Editing a minibinder against HipA

The target was the bacterial serine/threonine-protein kinase HipA.

Target sequence: MRKATVFLNLEAVGKLSEMPDGFIFQYDDNYIARPNARALSLTMPISQQEFRSSSLFPFFYGLLSEGYNRAVQCRLLKIDENDDFGLLLAIAHTDTVGAVRVIEQTKNLTFEV

Starting binder sequence: SLSYEELVQEASKFIEQMVQARRKADNGEISEAEKNRRISQAAKNFRRRAKQSPHLRGRHDDLDRFLKENKDKSIDEFVAELNKFLRSLQ

Predicted structure:
């Protein structure tokens, strides 16, 4: 099952995990310990560390295109139109509204500099 | 020269290039070797652009060390470390 780190202004705030029956979002311990930590959404208050949903959380779903634009985007990206999480991973690695990024947890890098 | 904001934009570009190359390799569109080549080139481009920033004056070795020490991490771990490095320049 797929997992991603969620960033706000390049700061890791938590993990978003795909499950057979939905999704889990969990704020990182280091993030919630900060005195100025902000919640990602009013529906995911910082006072609660873990959230579960049968569908992609509204905050993340709101980052996605809809309708015709979504259909075109999914076709170009070769993503199943029903795969909300896959589309999120494909488009939200760049800076989105509110400076949020969602970057999939993948194999280690092996680049040369 | 690069302002701090422009330096962050260069870092964002590097992140985007890493994610795109990884995704294409996972989809079978490119080989693992081609993915490594693309990410390596993106890293070299970032390094070159970042060294033009006054914020890295006297810190060029620190940048080189950062890249070398973090080149074998997952992308999300790399981004977290990159953020720490960038914040250290303020």
């Amino acid at each position: 099952m797929r997992k991603a780190t969620v960033f706000l202004n390049l700061e890791a705030v938590g993990k978003l995990s795909e499950m057979p029956d939905g999704f889990i979002f969990q704020y990182d311990d280091n993030y919630i310990a900060r005195p100025n930590a902000r919640a990602l959404s009013l529906t995911m208050p910082i006072s609660q560390q873990e959230f579960r949903s049968s569908s992609l959380f509204p905050f993340f779903y709101g980052l996605l295109s809809e309708g015709y634009n979504r259909a075109v985007q999914c076709r170009l990206l070769k993503i199943d139109e029903n795969d909300d999480f896959g589309l999120l991973l494909a488009i939200a690695h760049t800076d989105t509204v509110g400076a949020v990024r969602v970057i999939e947890q993948t194999k280690n890098l092996t680049f040369e500099v | 020269s690069l302002s701090y904001e422009e330096l962050v934009q260069e870092a964002s570009k590097f992140i985007e290039q890493m994610v795109q190359a990884r995704r294409k390799a996972d989809n079978g569109e490119i080989s693992e070797a081609e993915k490594n080549r693309r990410i390596s080139q993106a890293a070299k481009n970032f390094r070159r652009r970042a060294k033009q920033s006054p914020h890295l004056r006297g810190r060029h070795d620190d940048l080189d060390r950062f890249l070398k020490e973090n080149k074998d991490k997952s992308i999300d771990e790399f981004v977290a470390e990159l953020n720490k490095f960038l914040r250290s320049l303020q």

All structures and binding effects described here were computed, not measured.

The first trial made the edit Leu86→Phe in the binder's fourth helix, where leucine only grazed the target's Leu10. The variant's predicted affinity sank far below that of the starting design, which remained the working design. No reliable bound arrangement emerged, so contacts could not explain the loss, although the ring may have been too bulky for this spot.

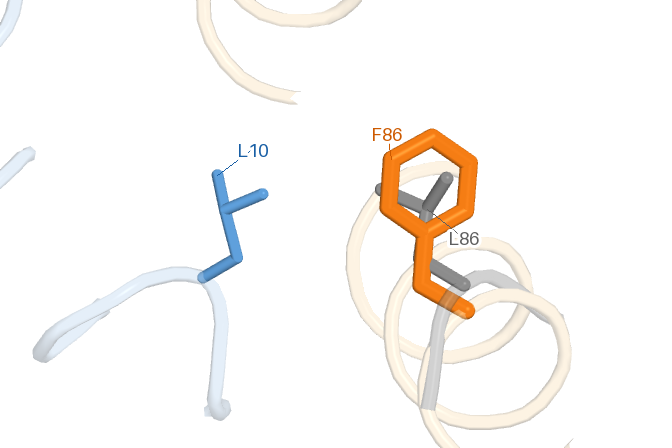
Leu86→Phe beside target Leu10, with the variant laid onto the earlier design's pose, the old side chain in gray, the new one in orange and the target in blue. Here and below, any dashes link polar atoms that lie close in one sampled model; the text follows the consensus of the predictions, so the two can differ.

Ile75→Leu altered a residue in the same helix that rested against the target's Ile103 and Leu109. After this edit, predicted affinity was higher, and the variant became the working design. Leucine kept the Ile103 contact and traded Leu109 for target Thr106, to which its backbone also hydrogen-bonded. Nearby, binder Ala80 reached target Phe7. Moving the side chain's branch point probably let the helix settle better while staying hydrophobic.

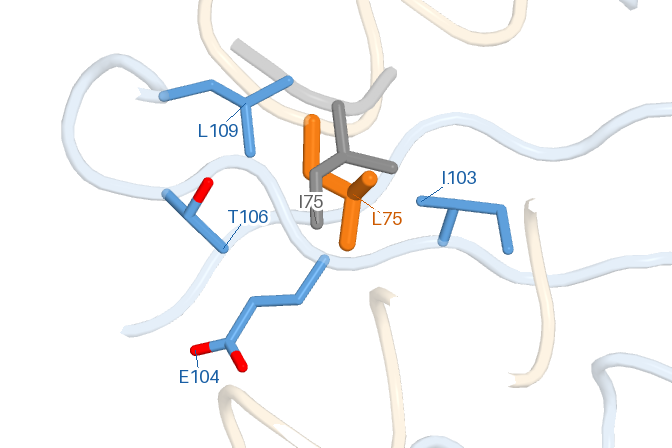
Ile75→Leu with target Ile103, Glu104, Thr106 and Leu109.

Ala43→His enlarged a second-helix residue that sat against the target's Phe111. The modelled effect on binding was a large reduction, and alanine stayed. Histidine touched both Phe111 and Val113, but the binder's Asn36, Ser40 and Lys44 lost contacts with target Thr110, Glu112 and Val113, respectively. The larger side chain likely pushed the target's tail away from the helix.

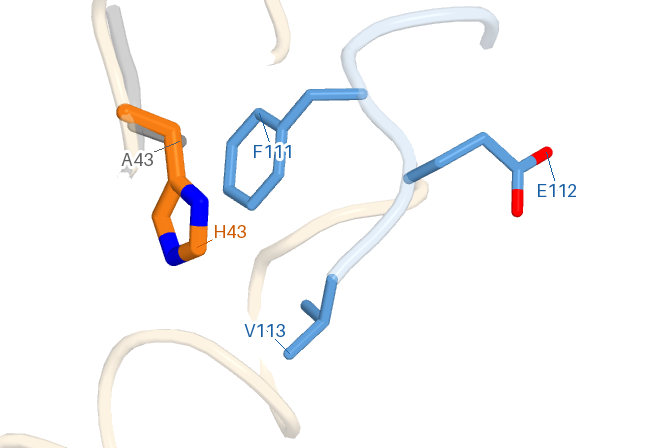
Ala43→His with target Phe111, Glu112 and Val113.

Arg22→Val replaced a first-helix arginine that leaned on the target's Thr106. The variant was predicted to perform far better than the working design and took its place. Valine only brushed Thr106 and Leu109, but binder Ser74 now met Thr106, and binder Asp76 formed a main-chain hydrogen bond with target Glu104. Removing a long, positive side chain near the target's Lys107 may have let that loop lie closer.

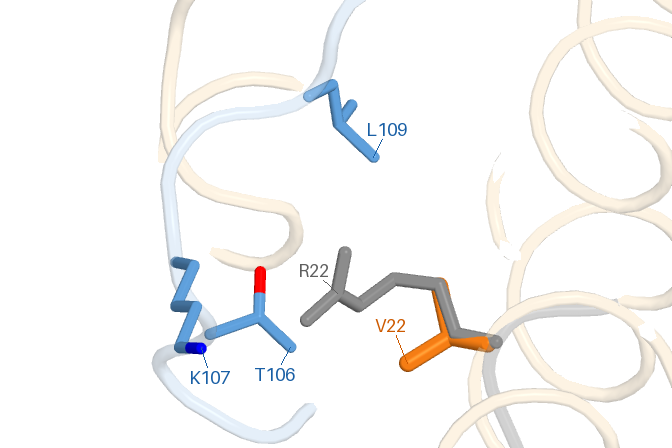
Arg22→Val with target Thr106, Lys107 and Leu109.

Asn36→Lys changed a second-helix residue that hydrogen-bonded to the target's Thr110. Predicted affinity stayed about the same, and the edit was not kept. Lysine lay along target Thr110, Phe111 and Glu112 and formed a salt bridge with the glutamate. The new charge pair perhaps just repaid the lost hydrogen bond.

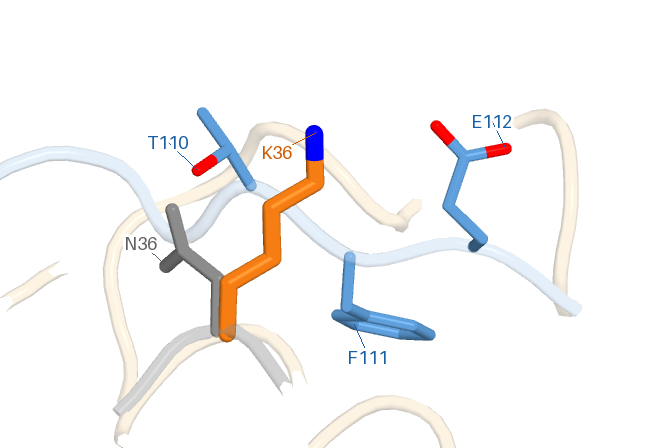
Asn36→Lys with target Thr110, Phe111 and Glu112.

Ser74→Gly removed the side chain of a binder loop residue that touched the target's Thr106 and hydrogen-bonded through its backbone to Asn108. The variant's computed affinity stayed roughly level with the working design's, so serine remained. Glycine merely skimmed the target loop, while binder Glu32 gained a salt bridge with target Lys107 and binder Lys35 came near that same positive charge. These small gains and losses may have cancelled.

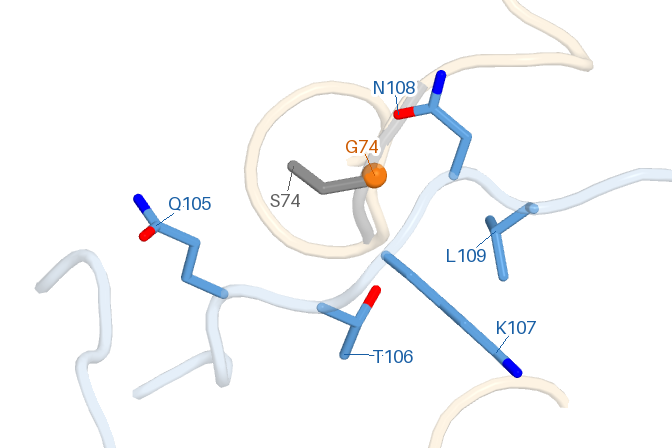
Ser74→Gly with the target loop from Gln105 to Leu109.

Lys71→Phe swapped a loop lysine that lay against the target's Phe111. After the edit, modelled affinity was essentially the same, and the working design stood. The ring also rested on Phe111, and the Glu32 salt bridge appeared again, but binder Asn36 and Ser74 lost contacts. Lysine's carbon chain probably already supplied the useful packing here.

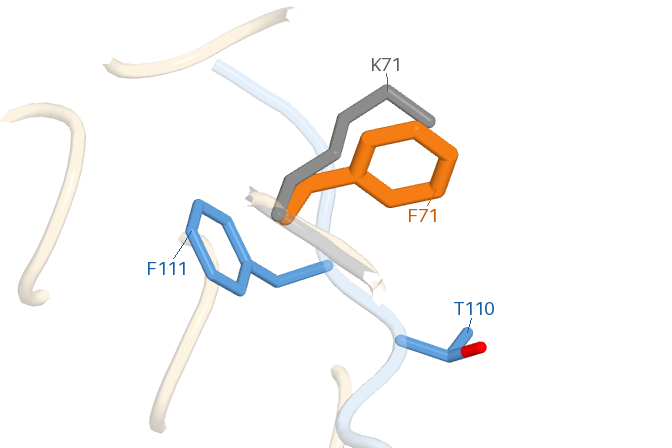
Lys71→Phe with target Thr110 and Phe111.

Leu75→Lys put a charge where the binder's leucine contacted target Ile103 and Thr106. Judged against the working design, the predicted effect was a large reduction in binding, and the edit was dropped. Lysine lost those contacts and only grazed target Lys107 and Leu109, while the binder's first helix lost links to target His93 and Leu77. A charged group was probably too costly to bury, which would account for the shifted pose.

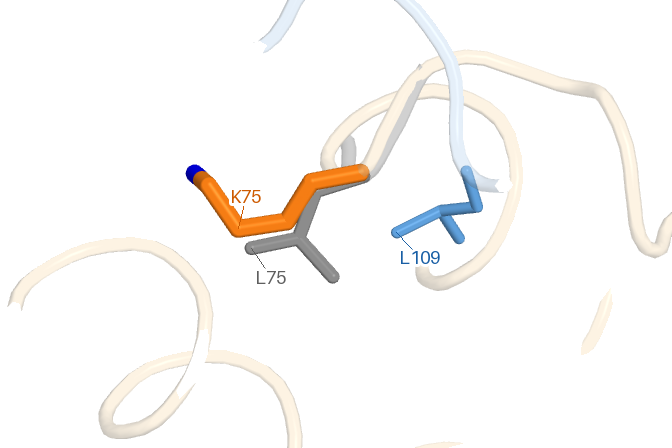
Leu75→Lys with target Leu109, the old binder laid onto the new pose.

Leu75→Tyr placed an aromatic ring at that same site against target Ile103 and Thr106. In the prediction, this variant performed far worse than the working design, so leucine stayed. Tyrosine reached Ile103, Thr106 and Leu109, but the backbone hydrogen bond to Thr106 disappeared, as did the bond from binder Asn36 to target Thr110. The ring seemed too large for the space, so touching more residues did not mean fitting better.

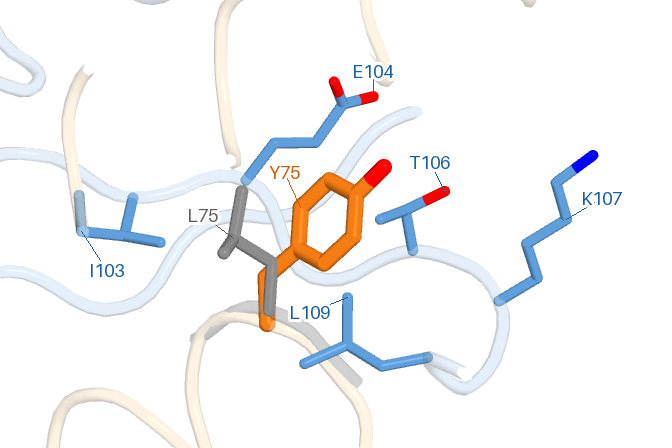
Leu75→Tyr with target Ile103, Glu104, Thr106, Lys107 and Leu109.

Ser12→Trp replaced a first-helix serine that hydrogen-bonded to the target's Arg101. Predicted affinity held about steady, and the edit was set aside. Tryptophan lay against Arg101 without the bond, and binder Leu86 closed in on target Leu10. A polar contact was apparently exchanged for packing of similar worth.

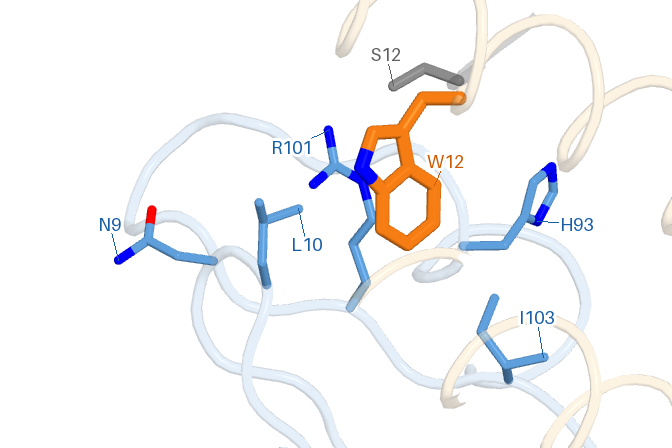
Ser12→Trp with target Asn9, Leu10, His93, Arg101 and Ile103.

Val19→His altered a first-helix residue resting on the target's His93. The variant's affinity was expected to stay about level with the working design's, and valine was retained. Both the new histidine and binder Glu16 hydrogen-bonded to His93, but binder Gln20 lost its own bond to it, and binder Arg23 left target Ala90. The contacts seemed to be redistributed without net benefit.

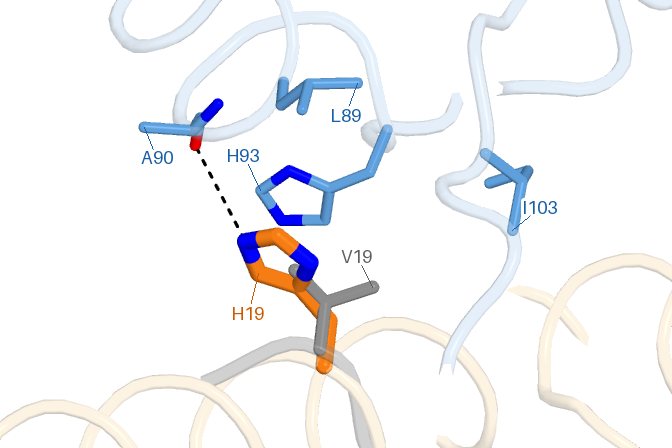
Val19→His with target Leu89, Ala90, His93 and Ile103.

Ser74→Tyr enlarged the loop serine that met the target's Thr106 and Asn108. After this edit, computed affinity was lower, and the working design was unchanged. Tyrosine spread across target Gln105 to Asn108, but the backbone hydrogen bonds from binder positions 74 and 75 were lost, along with bonds made by binder Arg23 and Asn36. Since glycine had been tolerated here, bulk that displaced neighbouring contacts was the likelier problem.

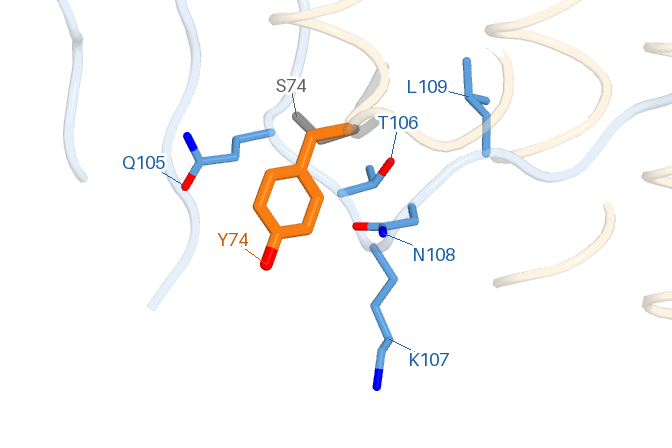
Ser74→Tyr with the target loop from Gln105 to Leu109.

Glu16→Asp shortened an acidic first-helix side chain that touched the target's His93. The predicted effect on binding was about neutral, and glutamate stayed. Aspartate kept that contact and added a hydrogen bond to His93, while binder Asn83 bonded to the backbone of target Leu10. Such bonds may have added little because they compete with water.

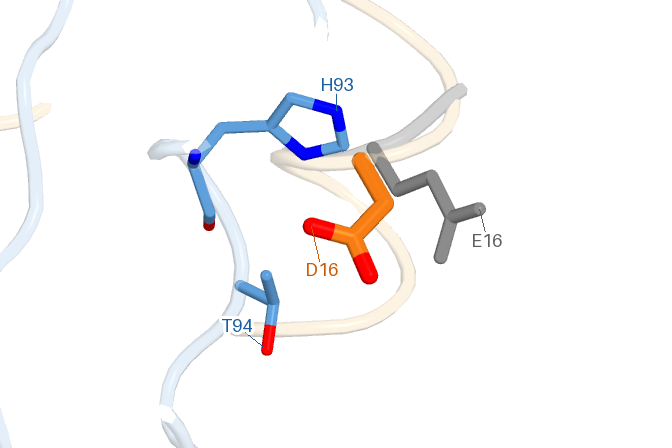
Glu16→Asp with target His93 and Thr94.

Asp72→Phe changed a loop residue whose backbone hydrogen-bonded to the target's Asn108. As modelled, the variant performed on par with the working design and was not carried forward. The bond survived and the ring settled on target Thr110, though binder Ser74 slipped off target Thr106. This position probably contributed mainly through its backbone.

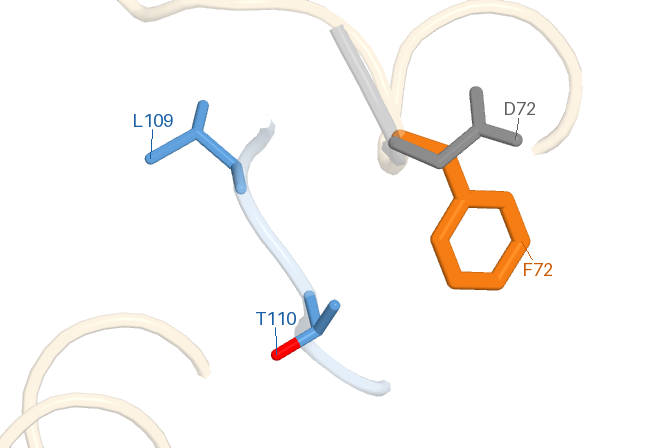
Asp72→Phe with target Leu109 and Thr110.

Lys73→Ile altered the adjacent loop residue, which shared a main-chain hydrogen bond with the target's Leu109. Predicted affinity stayed much the same, so lysine remained. Isoleucine preserved the bond, which likely explained the tolerance. New salt bridges from binder Glu32 and Lys71 to target Lys107 and Glu112, respectively, brought no evident gain.

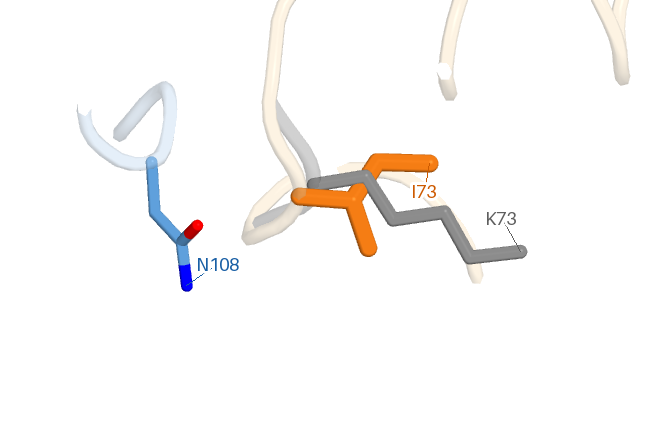
Lys73→Ile with target Asn108.

Asn83→Phe replaced a polar fourth-helix residue that sat against the target's Leu10. The variant's predicted affinity rose above the working design's, and the edit was kept. Phenylalanine held on to Leu10 and also reached target Phe7 and Arg101. Covering this largely nonpolar patch with a ring probably outweighed the contacts lost by binder Gln20 and Ser74.

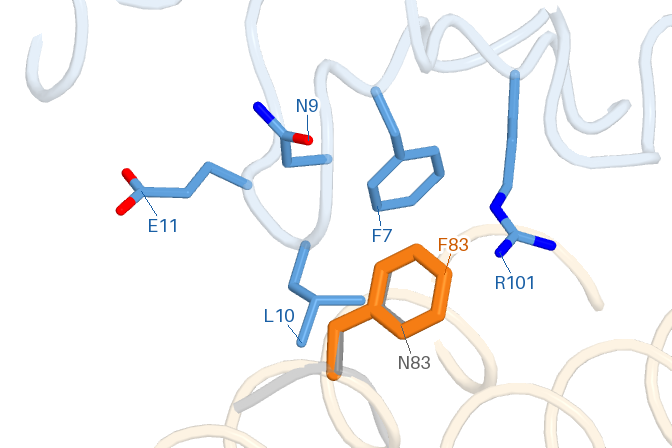
Asn83→Phe with target Phe7, Asn9, Leu10, Glu11 and Arg101.

The best design overall combined Ile75→Leu, Arg22→Val and Asn83→Phe. It was predicted to bind far better than the starting design, and its interface was modelled with confidence.

Final binder sequence: SLSYEELVQEASKFIEQMVQAVRKADNGEISEAEKNRRISQAAKNFRRRAKQSPHLRGRHDDLDRFLKENKDKSLDEFVAELFKFLRSLQ

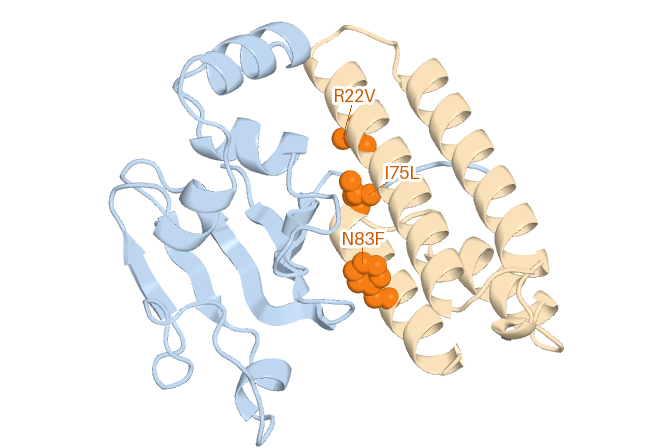
The whole final complex, with the target in pale blue, the binder in pale orange and the side chains that differ from the start as orange spheres.

The predictions favored a binder whose fourth helix laid well-fitted hydrophobic side chains on the target: Leu75 on Ile103 and Thr106, Phe78 on Leu109 and Phe111, Val79 and Ala80 on Phe7, and Phe83 across Phe7, Leu10 and Arg101. Binder Asp76 added hydrogen bonds to target Thr5 and Glu104. Of these positions only 75 and 83 were varied, so the roles of the others rested on the modelled contacts alone.

Along the target's tail, from Thr106 to Val113, the predictions favored leaving room, with valine at binder position 22, alanine at 43 and serine or glycine at 74. Binder residues 72 to 74 held this stretch through backbone hydrogen bonds. Positions 12, 16, 19, 36, 71, 72 and 73 accepted the alternatives tried, with no clear reward for extra salt bridges or hydrogen bonds. The changes to avoid, by these predictions, were a positive charge or a large ring at 75, arginine at 22, and bulky rings at 43, 74 and 86.